Q: What is the target, and where does the binder sit?

A: It is a glycosyl transferase family 3 N-terminal domain-containing protein from the Parcubacteria group, possibly just one domain of it. The binder, a nanobody, sits against a largely helical surface that mixes nonpolar and charged side chains. All structures and binding effects here are predictions from computer-built interfaces, not measurements.

Q: Here is the target sequence: MGHPFAKMFETALSKSTPTDNAVLTEAMRLLGKGYSPEEIFSVLERMSHGRLDDDETEILVEAVEEFETYRP

And here is the starting binder: QVQLVESGGGLVQAGGSLRLSCAASGSISGANTMGWYRQAPGKQRELVAAILRSGLIFYADSVKGRFTLSRDNAKNTVYLQMNSLKPEDTAVYYCNVRSGGDYWGQGTQVTVSS

The predicted pose of the binder on its target:
């Protein structure tokens, strides 16, 4: 049972490469539409924990770092 | 502290072009995000374009293909080239820098007449 942003970010993650961070692009799209940057941060941070795939972790951490100022 | 100076706004006819500049000075540390937001009367401020700390350049869907964001790293200056302007682009445009803190310029008015 996941947050709606989590589903969007999982889809974006599956499309991401080391040089094309689709998760970060999707996060910026949500921000630009007026969604809460604090909520975006929280979902990204949660998703970045406990992942077995190092590349997935690096992709998510890059997005978390962009939104770090919104840490509650 | 970071100081931001915007310039380049004005009145232009629909279909025209404008180029906005934002020069950042002061204590800009390391990786930072620079970009532009806009706010039209009675509407919420919205993100227009940004160069992210990763180097990714983001554009809002409403401006893709018409607006180009670029940066002169030597001058800590970003430029927003706005082409094919429409009346709905009318707004106050604000420069934003995120670099350890969240800094905003004073805003520059862009008015696109039909």
């Amino acid at each position: 049972m996941g947050h709606p942003f989590a589903k969007m970010f999982e889809t974006a993650l599956s499309k991401s490469t080391p040089t094309d961070n689709a998760v970060l692009t999707e996060a910026m799209r949500l921000l630009g539409k007026g969604y809460s940057p604090e909520e975006i941060f929280s979902v990204l941070e949660r998703m970045s924990h406990g992942r077995l795939d190092d590349d997935e972790t690096e992709i998510l951490v890059e997005a978390v770092e962009e939104f770090e100022t919104y840490r509650p | 502290q970071v100081q931001l100076v915007e310039s380049g706004g004005g009145l232009v006819q629909a279909g025209g072009s404008l180029r906005l500049s934002c020069a950042a000075s002061g204590s800009i540390s390391g990786a930072n995000t620079m970009g532009w937001y806009r706010q039209a009367p009675g509407k919420q401020r919205e993100l227009v374009a940004a160069i992210l700390r990763s180097g990714l350049i983001f554009y809002a869907d409403s401006v893709k293909g018409r607006f180009t964001l670029s940066r002169d790293n030597a001058k800590n200056t970003v430029y927003l080239q706005m082409n094919s302007l429409k009346p709905e682009d009318t707004a106050v445009y604000y420069c934003n820098v995120r670099s350890g803190g969240d800094y905003w310029g004073q805003g520059t008015q862009v008015t696109v007449s039909s």

How do they meet?

A: Numbering runs sequentially along each chain, with no antibody scheme. In the binder's CDR2, L52 rests against target L24, M28 and E66, and F58 against M28 and R29, while S54 hydrogen-bonds to target E62. Target E66 also forms hydrogen bonds with binder T33 and the R53 backbone, and a salt bridge with R98. Framework L47 lies against target G32. This design is the first reference, and each round swaps a binder residue in whichever design is best so far.

Q: Is binding to the target worse or better with L52Y?

A: Much worse, by prediction. Leucine fits against target L24, M28 and E66, whereas the tyrosine variant cannot be placed reliably. Its large, rigid ring may be too bulky for that space.

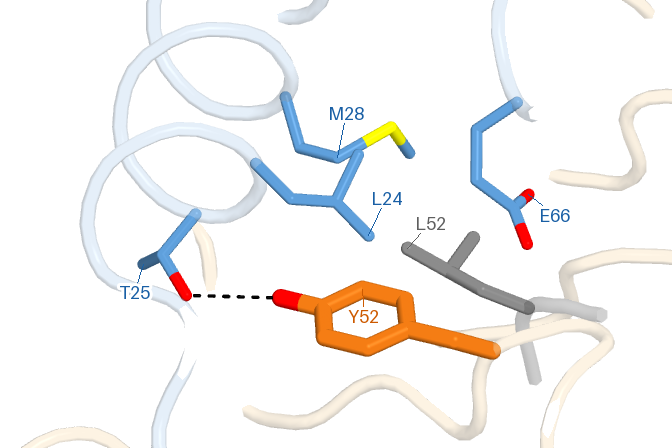
L52Y near target L24, T25, M28 and E66, with the old side chain gray, the new one orange and target residues blue. Here and below, any dashes link polar atoms that lie close in one sampled model; some don't hold up in repeat predictions, and the text doesn't count them.

Q: I'm deciding whether to order M34S. Does it bind better or worse than the reference?

A: Worse; predicted binding drops. Binder M34, in CDR1, has no consistent contact with the target, and the serine variant has no dependable placement, so contacts don't explain this. The position usually faces a nanobody's core, where methionine may support the loop.

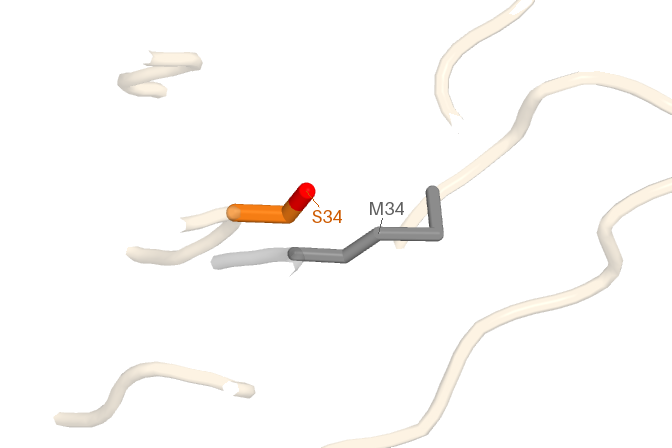
M34S, with no target residue close enough to be drawn.

Q: My colleague thinks R98G binds more poorly than the reference. Is that true?

A: Yes, far more poorly in the prediction. Binder R98, in CDR3, pairs its charge with target E66 and leans against Y70. Glycine has no side chain to do either, and the variant's position becomes uncertain.

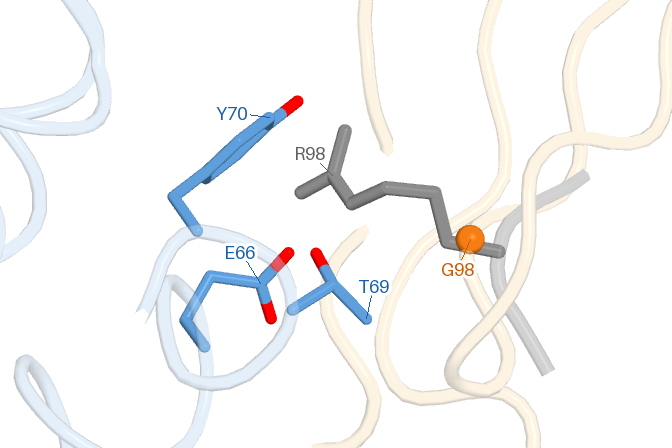
R98G laid onto the reference pose, near target E66, T69 and Y70.

Q: Does R53H weaken or strengthen binding?

A: It weakens computed binding. Binder R53, in CDR2, lies against target E66 and bonds to it through the backbone. Histidine keeps that, touches E65, and adds hydrogen bonds to E66 and the E65 backbone. These gains don't explain the drop, but histidine is mostly neutral, and a positive charge may matter beside these glutamates.

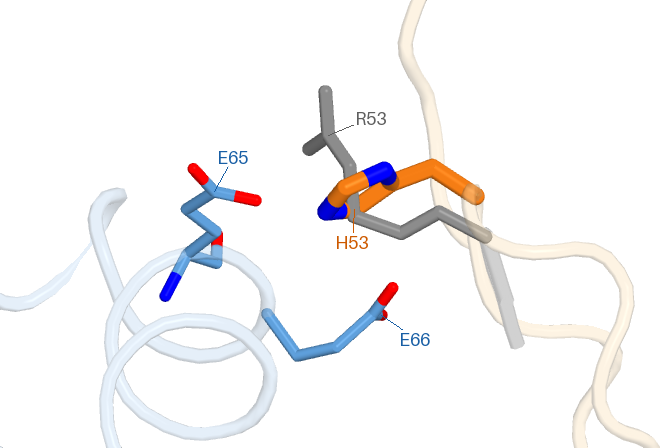
R53H beside target E65 and E66.

Q: Is binding worse or better with R53F?

A: Worse, as modelled. Arginine's contacts with target E66 give way to an arrangement too uncertain to read. An uncharged, oily ring is plausibly a poor neighbour for acidic side chains.

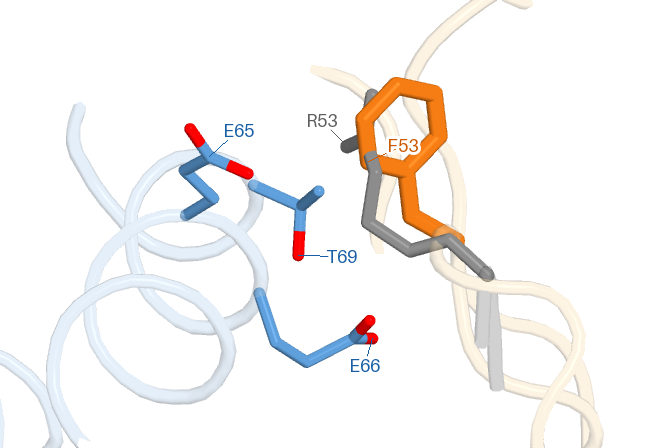
R53F near target E65, E66 and T69.

Q: If I order R98N, should I expect better or worse binding than the reference?

A: Expect worse. Asparagine hydrogen-bonds to target T69, but gives up the salt bridge to E66 and the contact with Y70. A short, neutral side chain apparently cannot replace arginine's reach and charge.

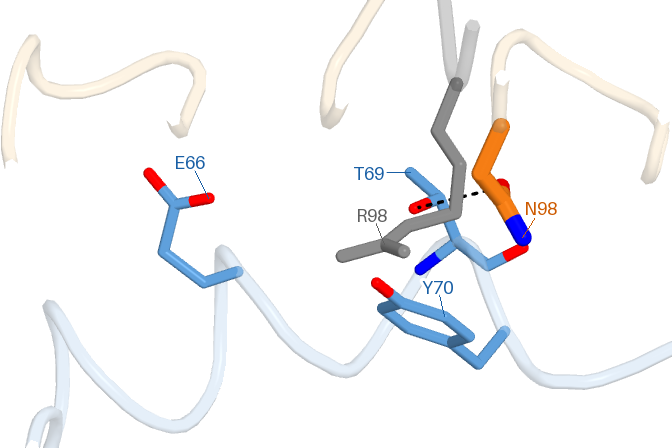
R98N near target E66, T69 and Y70.

Q: Is my colleague right that L52K binds more poorly?

A: Yes, the prediction is a large loss, with no clear way for the variant to sit. Lysine might seem to suit target E66, but this position also touches L24 and M28, where burying a charge is probably costly.

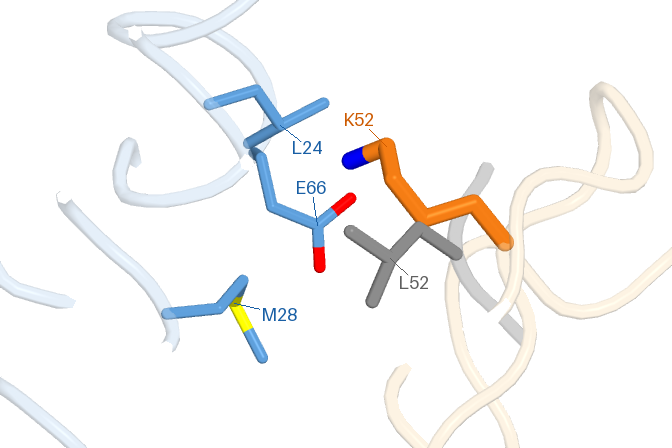
L52K laid onto the reference pose, near target L24, M28 and E66.

Q: Does R98Y weaken or strengthen binding?

A: It greatly weakens predicted binding, and no trustworthy arrangement emerges. Tyrosine could in principle stack against target Y70, but cannot form arginine's salt bridge with E66. Glycine, asparagine and tyrosine all lack that charge, which suggests it matters in this pose.

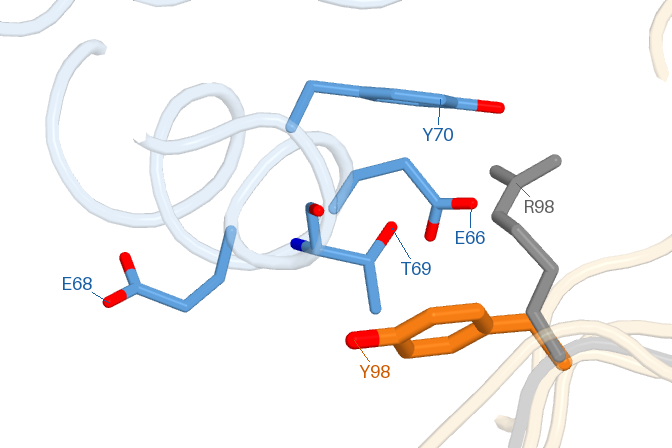
R98Y laid onto the reference pose, near target E66, E68, T69 and Y70.

Q: Is binding worse or better with L52D?

A: Far worse, the model indicates, and the placement is unresolved. Aspartate removes leucine's nonpolar surface from target L24 and M28 and brings a negative charge near E66. Both are likely to hurt.

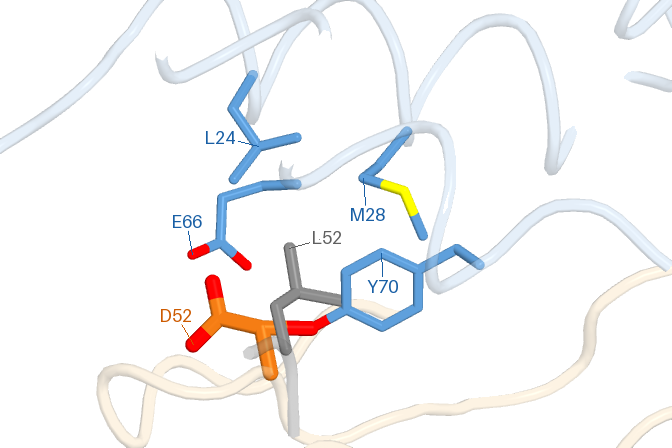
L52D near target L24, M28, E66 and Y70.

Q: I'm considering ordering L52V. Does it bind better or worse than the reference?

A: Much worse; computed binding falls sharply, again without a reliable placement. Valine is nonpolar, but shorter and branched nearer the backbone, so it may not span target L24, M28 and E66. Together, the swaps here suggest that leucine's shape matters as well as its oiliness.

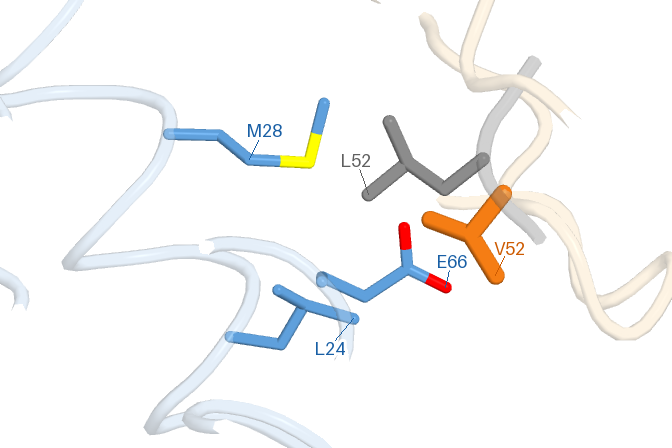
L52V near target L24, M28 and E66.

Q: My colleague suspects F58I binds more poorly. What is your opinion?

A: The prediction agrees. In CDR2, phenylalanine covers target M28 and R29, while isoleucine keeps only M28. Elsewhere, binder Y37 gains a hydrogen bond to the M28 backbone and contact with G32, and binder Q44 meets target K33. Those additions apparently fail to compensate for a poorer fit at position 58.

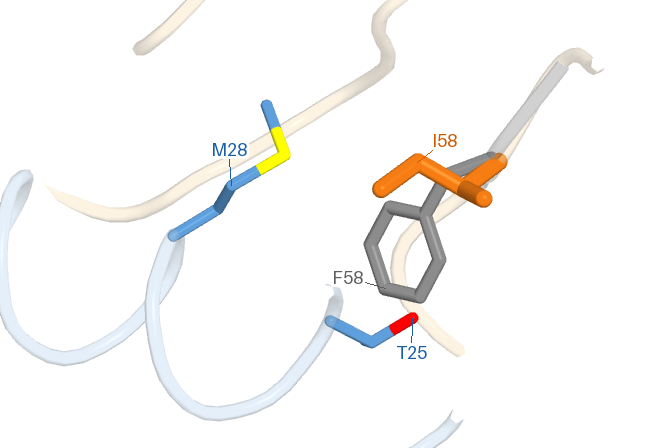
F58I near target T25 and M28, with the old binder laid onto the new pose.

Q: Does S54P weaken or strengthen binding?

A: It weakens modelled binding severely. Binder S54 touches and hydrogen-bonds to target E62, whereas the proline variant has no well-defined position. Proline lacks the hydroxyl and restricts the backbone, so it may both remove that bond and distort CDR2.

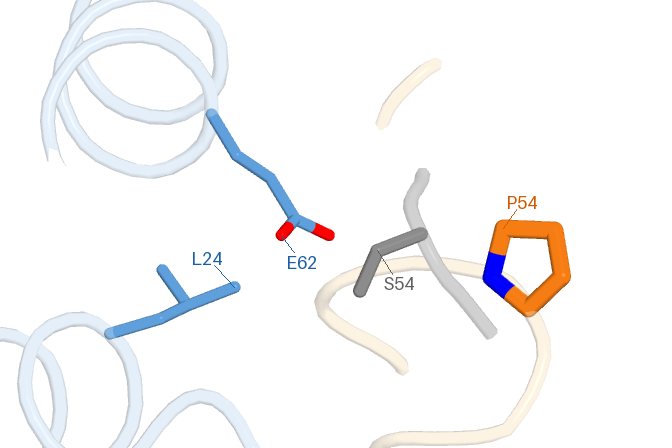
S54P laid onto the reference pose, near target L24 and E62.

Q: Is binding worse or better with R53S?

A: Predicted to be worse. Serine keeps the backbone bond to target E66 and adds another hydrogen bond to it, while binder R98 gains one to target Y70. However, arginine's snug contact with E66 goes, as does its charge. As with histidine, extra hydrogen bonds seem not to be enough.

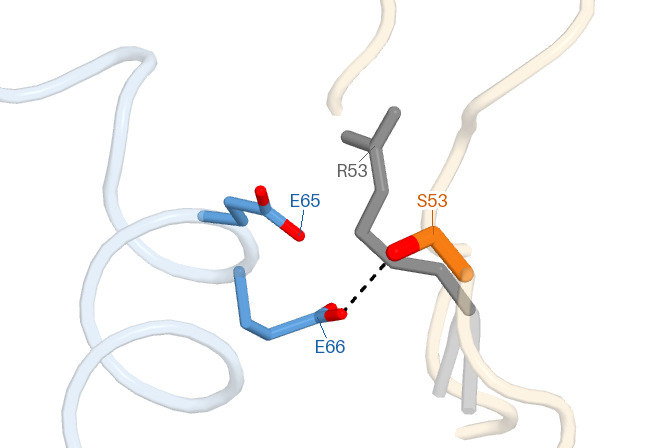
R53S beside target E65 and E66.

Q: I'm deciding whether to order R53K. Does it bind better or worse than the reference?

A: Better; predicted binding improves, so this variant becomes the reference. Lysine keeps the backbone bond to target E66 and adds a hydrogen bond to the E65 backbone, though it no longer lies closely against E66. Histidine also reaches that backbone, so the bond alone is an unlikely explanation. Lysine may succeed by combining it with a positive charge near the glutamates, although no salt bridge appears.

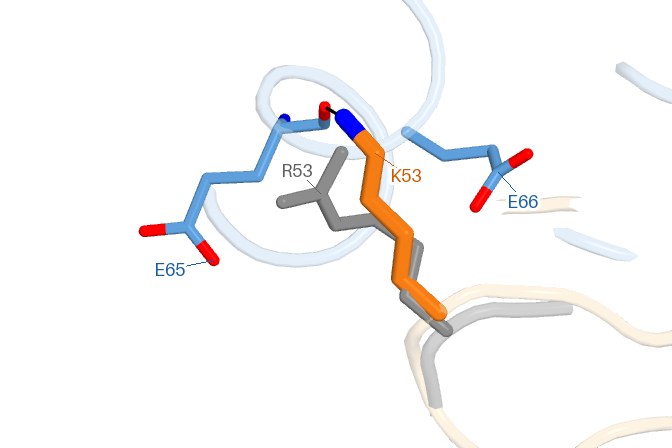
R53K beside target E65 and E66.

Q: My colleague thinks adding D102F makes binding poorer than the R53K reference. Is that so?

A: Yes, much poorer by prediction. Binder D102, in CDR3, only grazes target T69 and Y70, and the phenylalanine variant cannot be positioned with confidence. Such faint contacts don't explain the loss; the ring might crowd the interface or alter the loop.

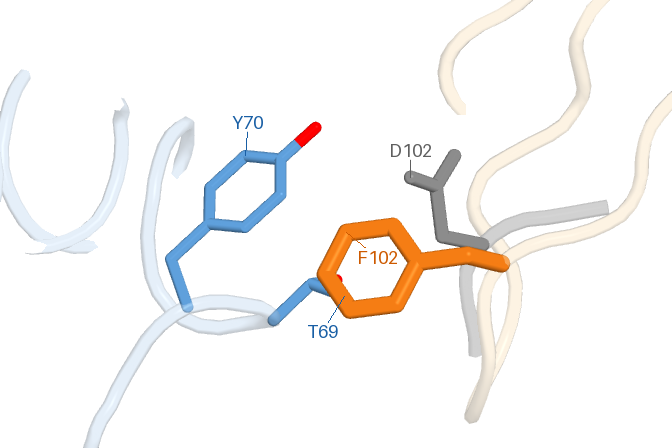
D102F laid onto the reference pose, near target T69 and Y70.

Q: Does G100D weaken or strengthen binding?

A: It sharply weakens computed binding. Binder G100, also in CDR3, just brushes target T69, and with aspartate the placement is unclear. The cause is uncertain: the loop may need glycine's flexibility, or a negative charge may be unwelcome near this acidic helix.

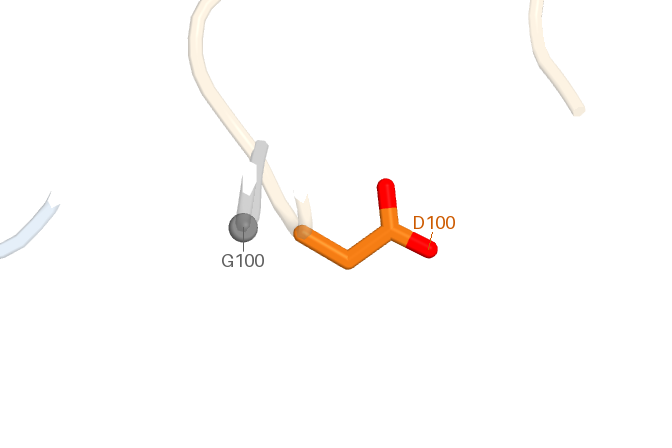
G100D laid onto the reference pose, with no target residue close enough to be drawn.

Q: Is binding worse or better with F58L?

A: Better, as predicted, and this becomes the reference, with K53 retained. The binder shifts, and leucine rests against target L24 instead of phenylalanine's partners, M28 and R29. Binder N32 now touches and hydrogen-bonds to target Y70. Binder T33 trades its hydrogen bond to E66 for contact with M28, L47 leaves target G32, and K53 loses its bond to the E65 backbone. Since isoleucine is predicted to do worse than phenylalanine, the gain probably reflects leucine's particular shape and the new seating, rather than smaller size alone.

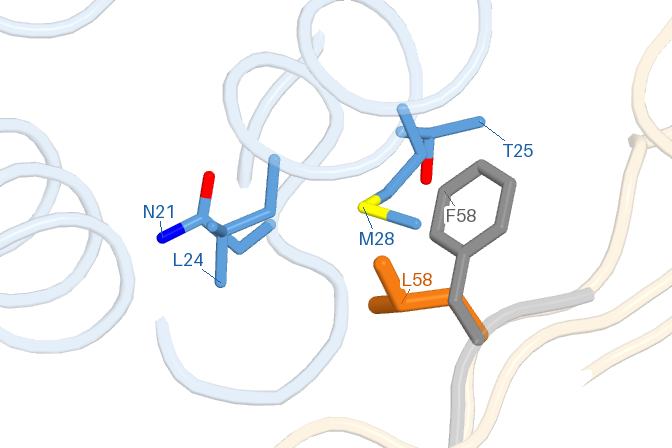
F58L near target N21, L24, T25 and M28, with the old binder laid onto the new pose.

Q: Which design is best overall?

A: The one carrying R53K and F58L, predicted to bind far better than the start, with moderate confidence in its interface. Its sequence is: QVQLVESGGGLVQAGGSLRLSCAASGSISGANTMGWYRQAPGKQRELVAAILKSGLILYADSVKGRFTLSRDNAKNTVYLQMNSLKPEDTAVYYCNVRSGGDYWGQGTQVTVSS

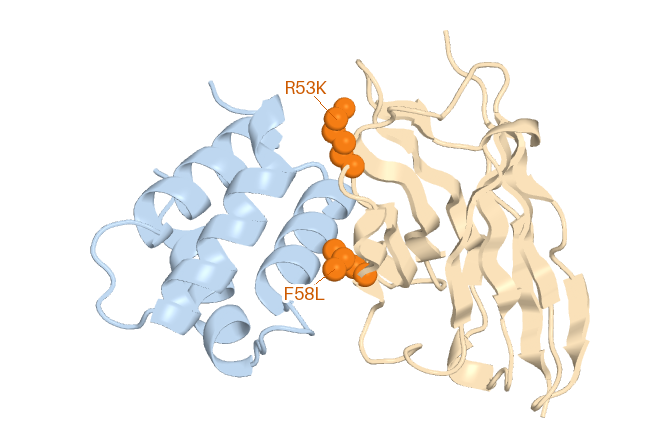
The whole final complex, with the target pale blue, the binder pale orange and the side chains changed by R53K and F58L as orange spheres.

Q: What does this target want from a binder?

A: The predictions favor nonpolar cover for target L24, T25 and M28, supplied in the best design by binder L52, L58, L47 and T33. Leucine is preferred at both 52 and 58, and even similar side chains are poor substitutes. Binder Y37 and W104 lie against target G32, with Y37 also bonding to the M28 backbone.

Around that patch, the models favor polar partners: binder S54 now hydrogen-bonds to target E66, N32 to Y70, and K64 forms a salt bridge with D20. Binder D61 also sits near D20, a possible repulsion left untested. Lysine does best at binder position 53 and arginine at 98, though both are compared only before the shift. Afterwards K53 has no clear contact, and R98 rests against target L31 instead of pairing with E66.

The predictions argue against charge or a change of size at binder position 52, neutral residues at 53 or 98, proline at 54, and isoleucine at 58. They also favor keeping M34, G100 and D102, which hardly meet the target yet fare poorly with the replacements tried.